Side-chain edits to a minibinder against a Vibrio PepSY domain-containing protein

Target sequence: MKAIIAVVSVCMSLSAYAMTDQDICEAYGVAIASNSTHDQVHFFDEIRYRIENKSWSLSSEECNNLSMEAKYEFDVDLMIEMGTD

Starting binder, 93 residues: MSKAEELAELIKENAQGKGLSDVVMSMLRENLSKLPPEILDSLISIFKGGDSPVDAFERAIAELDSIDPEENGDAFLVFLLLRRIYDAYKAAR

The two are predicted to dock like this:
């Protein structure tokens, strides 16, 4: 285990399997904005999995709001990047 | 034709092409097929009897929002899909 990779991996890998329910809803919104079919299906399946395991904590409205805010932020960031270039 | 397929077509018809793609329709059909018949019948009635697409979507979303995720997780996922479709419909109006 390389020490530099382990430190970076802790920060970055934790997001992959330690994603909060909020992170999942936001990632779904980004998947919509980036037109990623694979990620859209993936995050839907993750939500289903967590609900089935009784570990899901958000209401439908909360998740939708997080998703749409993340989608909006992605769309705005893309527009700003195109405007500066 | 199954109730889930009938409902998917009713939703597509009410959305008038807005917010729909192959991936959206695939996810919609999959999750609708898992709903209890009682919920499917209620949603079909809403989309058939709605005064307008706005009325139908708002009533369907409100019904799904009233369901505890622990009670029915497929209704939770259908809520997300309907809300996504409806928001696109409103933006295009």

The target is a PepSY domain-containing protein from Vibrio, or possibly one domain of it. Every structure and change in binding described here is computed from modelled interfaces, not measured.

The site is mostly helical. Target residues F44, I47, I51 and W56 form a hydrophobic surface, bordered by the charged R48 and E61 and the polar Q40, S60 and N64. The starting binder lays helix 5 across this surface, while its helix 2 meets target T37, V41, F44 and R48. Each variant is made from and compared with the incumbent, the best design so far.

1. D65Q in binder helix 4 and F76N in helix 5 together make the design far less likely to bind, by the model. In the incumbent, D65 lies near the like-charged target E61, and F76 rests against target I47, I51, W56, S59, S60 and C63. The variant cannot be placed reliably, so its contacts are unknown. A polar asparagine may suit that largely hydrophobic patch poorly, but the two edits cannot be separated.

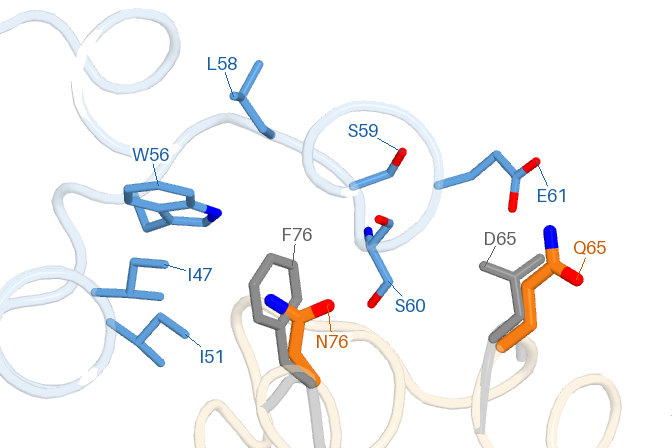
F76N and D65Q laid onto the incumbent's pose, with old side chains gray, new ones orange and target residues, including I51, W56 and E61, blue. In every panel, a dashed line is a polar contact in that particular model; the discussion ignores those that don't recur across predictions.

2. R84N, in helix 5, is predicted to diminish binding. The arginine hydrogen-bonds to target Y28 and Q40 and leans on I32, whereas asparagine keeps only the I32 contact. The shorter side chain probably cannot reach the two polar partners.

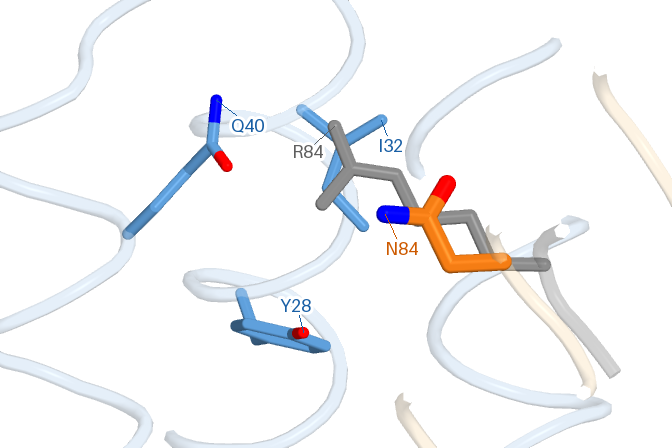
R84N beside target Y28, I32 and Q40.

3. With R84Y at the same position, predicted affinity decreases sharply. Tyrosine also touches target I32 without making either hydrogen bond, and binder R83 loses its salt bridge to target E61. Bulk alone seems no substitute for arginine's flexible reach and hydrogen-bond donors.

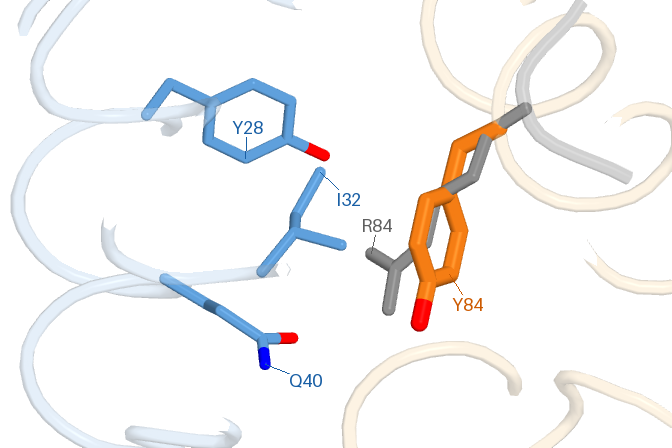
R84Y beside target Y28, I32 and Q40.

4. F79A, in helix 5, gives a far better predicted binder and becomes the incumbent. The phenylalanine lies against target S60 and E61, while alanine only grazes S60. Binder D65 and R83 now both hydrogen-bond to target S60, and binder E70 meets target K54. Target E61 loses its salt bridge with R83 but also its unfavorable closeness to D65. Removing a bulky ring from this polar edge plausibly lets its neighbors settle more favorably.

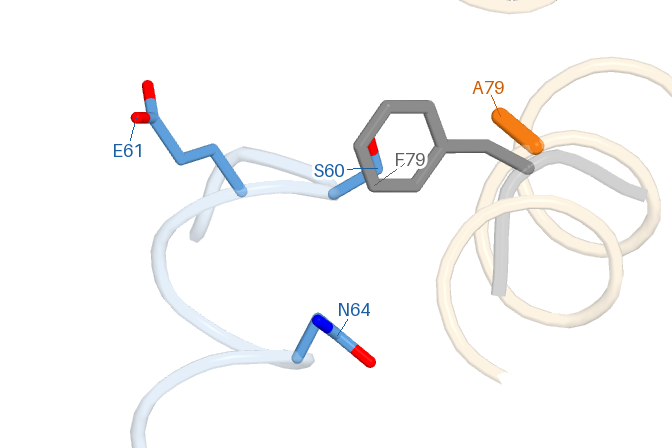
F79A with target S60, E61 and N64.

5. Pairing N31Y in helix 2 with F76A is predicted to be damaging. Binder position 31 trades a hydrogen bond to target R48 for one to D45, plus packing against F44 and R48. Alanine at 76 gives up the ring's broad contact and merely brushes target I51 and S60. That loss may outweigh anything tyrosine adds, although neither edit is tested alone.

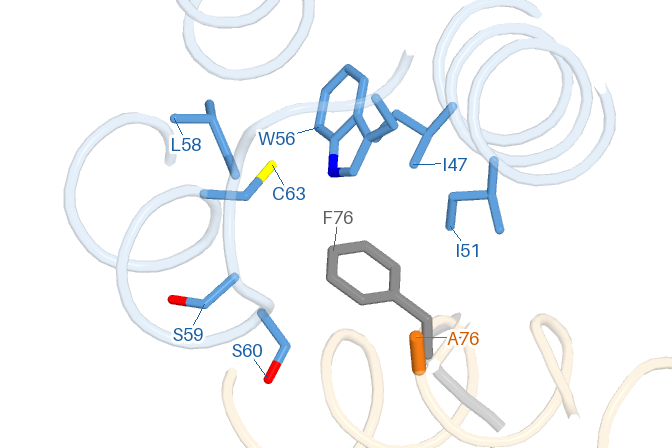
F76A with target residues including I47, I51, W56 and S60.

6. E70Q, in the loop before helix 5, leaves predicted affinity about the same, and the incumbent stays. Glutamine lies against target K54 just as glutamate does, which suggests that this contact does not depend on a negative charge.

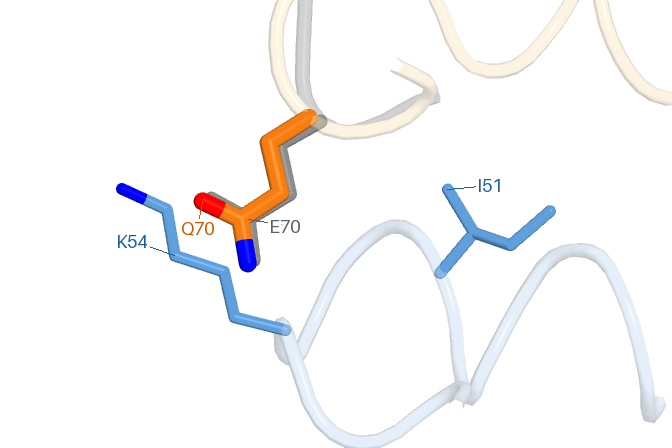
E70Q near target I51 and K54.

7. F76V is predicted to be tolerated, without displacing the incumbent. Of the ring's target partners, valine retains only I51. Elsewhere, binder E70 leaves target K54, but binder E30 gains a salt bridge to target R48, and binder N31 and L77 reach target F44 and I51, respectively. These gains may compensate, so an aromatic ring at 76 appears dispensable.

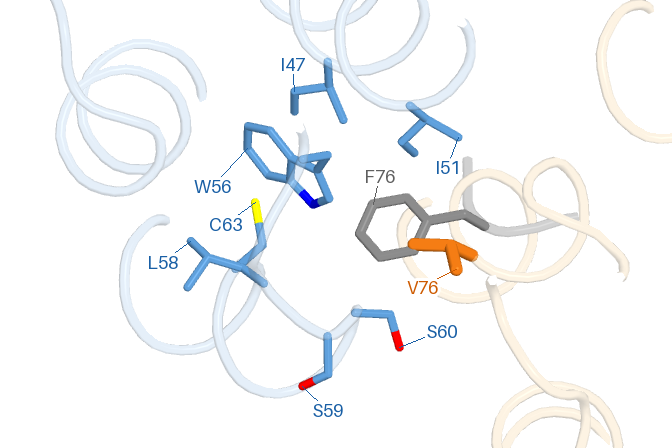
F76V with target residues including I47, I51 and W56.

8. V54D, in binder helix 4, is about as likely to bind as the incumbent, by the model, and is not kept. Neither side chain makes a lasting contact with the target, which probably explains why the added charge matters so little.

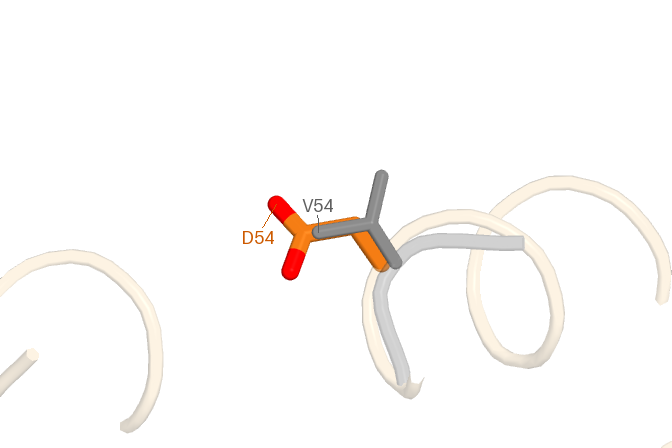
V54D, with no target residue close enough to be drawn.

9. M27N, in helix 2, yields a poorer predicted binder. Methionine spans target Q40, V41 and F44, but asparagine reaches only F44. Binder R84 also loses its hydrogen bonds to target Y28 and Q40 and sits near the like-charged target K71. A long, nonpolar side chain seems to fit this stretch of the target better than a short amide.

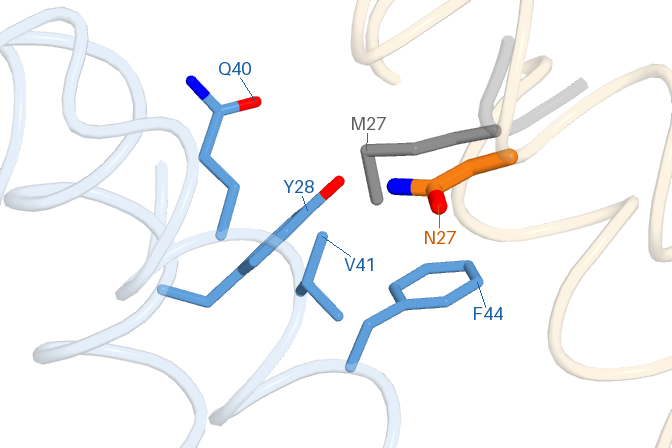
M27N with target Y28, Q40, V41 and F44.

10. F76W makes little difference to predicted binding, so phenylalanine stays. Tryptophan keeps the same target partners, adds C63 and hydrogen-bonds to the backbone of L58. Meanwhile, binder R84 loses its bonds to target Y28 and Q40. A gain at one end of helix 5 may be cancelled by a loss farther along.

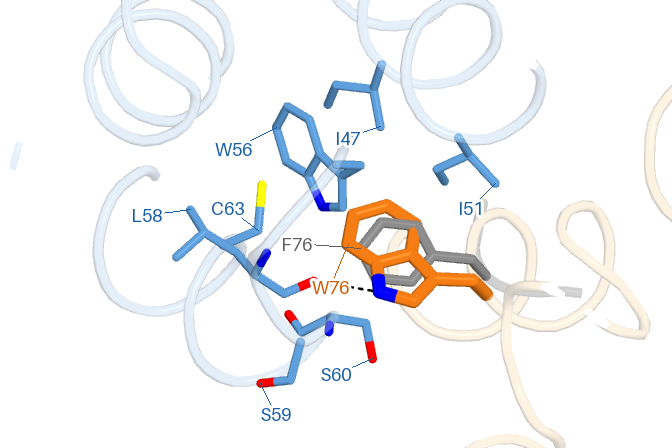
F76W with target residues including W56, L58 and C63.

11. G73A, early in helix 5, is predicted to boost binding and is carried forward. Glycine scarcely reaches target I51, whereas alanine's methyl group sits against it, and binder P69 joins the contact. Alanine also favors a helix more than glycine does, so both packing and helix stability may contribute.

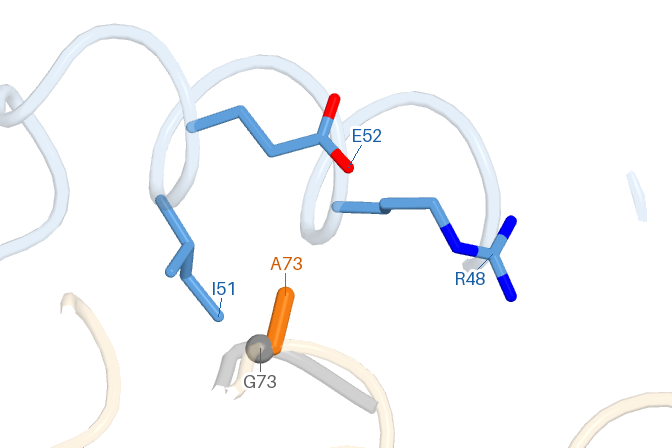
G73A beside target R48, I51 and E52.

12. The combination of A73W and F76I is predicted to be severely damaging. Tryptophan touches target E52 as well as I51, while isoleucine retains only I51. Binder P69 loses target I51, and binder M27 loses target Q40 and V41. Since valine is tolerated at 76, crowding by the large residue at 73 is a reasonable suspicion, but this pair does not establish it.

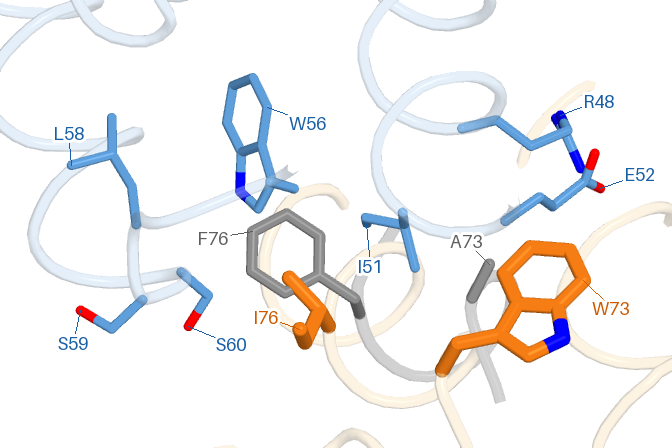
A73W and F76I with target residues including I51, E52 and W56.

13. Predicted affinity decreases with L77V, in helix 5. Leucine contacts target F44, I47 and R48, and the shorter valine no longer reaches I47. The cost probably reflects that lost hydrophobic packing, perhaps along with valine's weaker preference for helices.

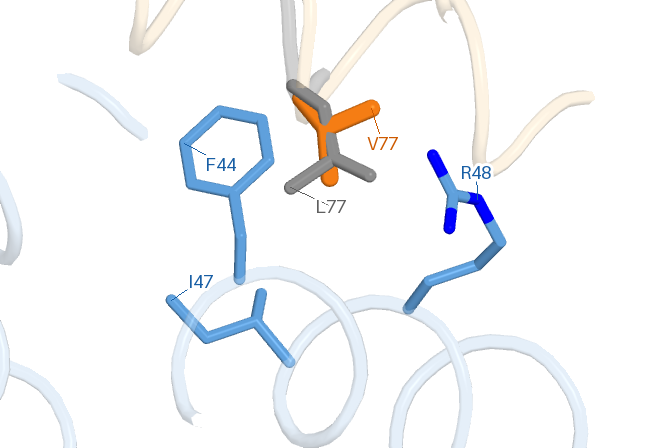
L77V facing target F44, I47 and R48.

14. A73M with L80S, both in helix 5, makes a far poorer predicted binder. Methionine adds target R48 and E52 to the I51 contact. Serine gives up leucine's packing against target Y28, F44, C63 and N64, leaving a backbone hydrogen bond to S60. Binder M27 again loses target Q40 and V41, and binder D65 loses its bond to target S60. Removing the leucine is a likely cause, though bulk at 73 may share the blame.

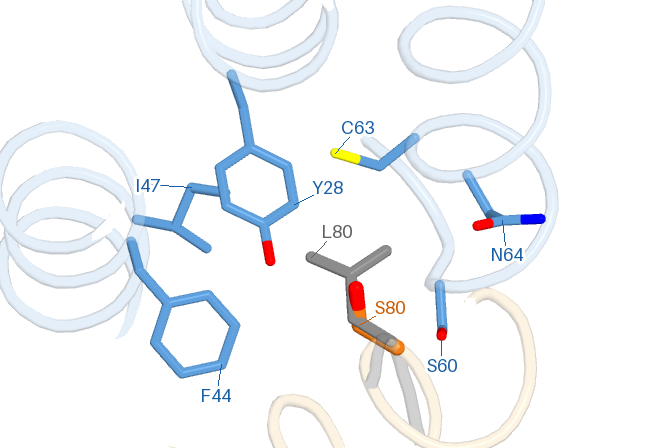
L80S with target residues including Y28, F44, S60 and N64.

15. D74S in helix 5 and R93Q at the binder's C terminus are together predicted to be advantageous, and both enter the incumbent. Serine replaces aspartate's salt bridge to target R48 with a hydrogen bond, and binder M27 loses its contact with target Q40. Position 93 has no consistent target contact before or after. These contacts do not explain the gain, and neither edit can be credited alone.

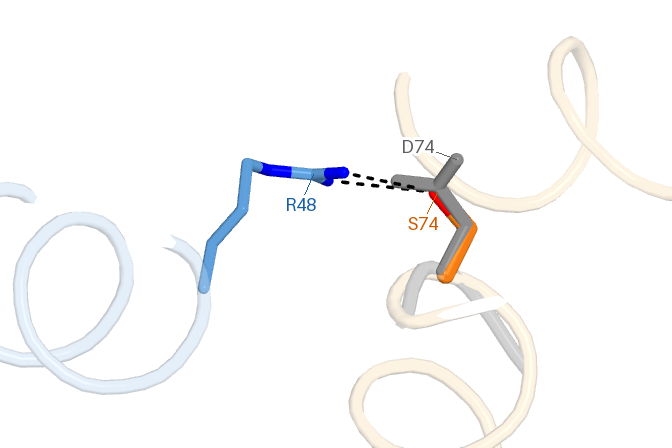
D74S beside target R48.

16. K34Q in helix 2 and L77M in helix 5 are jointly predicted to be neutral, leaving the incumbent in place. Glutamine turns a like-charge approach to target R48 into a hydrogen bond, and methionine preserves leucine's contacts with target F44, I47 and R48. Binder F76 gains target L58, while binder P69 and L80 lose target I51 and Y28, respectively. The gains and losses may simply balance.

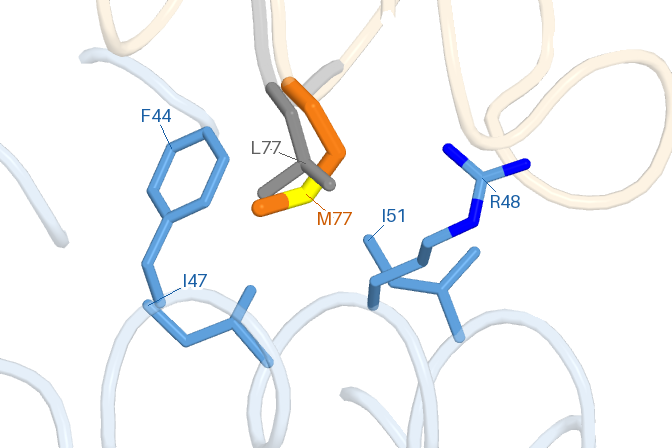
L77M with target F44, I47, R48 and I51.

The best design overall is variant 15, which carries G73A, D74S, F79A and R93Q. It is a far better predicted binder than the starting design, and its interface is modelled with confidence.

Final binder: MSKAEELAELIKENAQGKGLSDVVMSMLRENLSKLPPEILDSLISIFKGGDSPVDAFERAIAELDSIDPEENASAFLVALLLRRIYDAYKAAQ

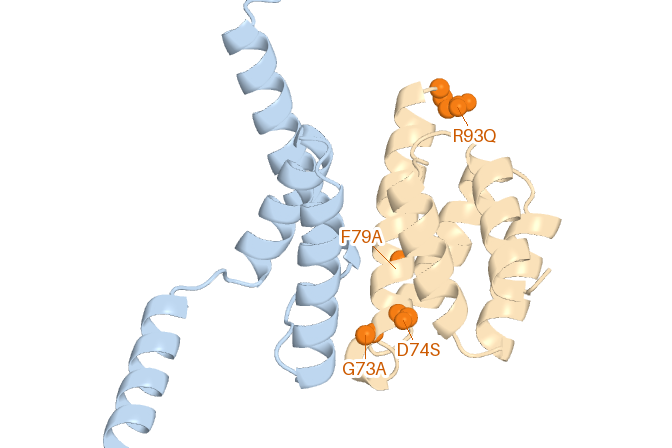
The final complex, with the target pale blue, the binder pale orange and the side chains that differ from the start shown as orange spheres.

Against this target, the predictions favor a hydrophobic face on binder helix 5, with F76, L77, L80 and L81 covering the surface around target F44, I47 and I51. Binder position 77 appears to need the reach of leucine or methionine, and 80 is best left as leucine, though serine is tested there only in a pair. Position 76 accepts phenylalanine, valine or tryptophan, while asparagine, alanine and isoleucine appear only in paired edits that fare worse. Beside this core, the model prefers methionine at binder position 27, against target V41 and F44, and arginine at 84, within reach of target Y28 and Q40.

Small side chains are favored at the margins: alanine at binder position 79, beside target S60 and E61, and alanine at 73, against target I51. Serine at 74, facing target R48, is supported only together with Q93. The predictions argue against a bulky ring at 79, a short amide at 27, valine at 77, asparagine or tyrosine at 84 and, more tentatively, large side chains at 73.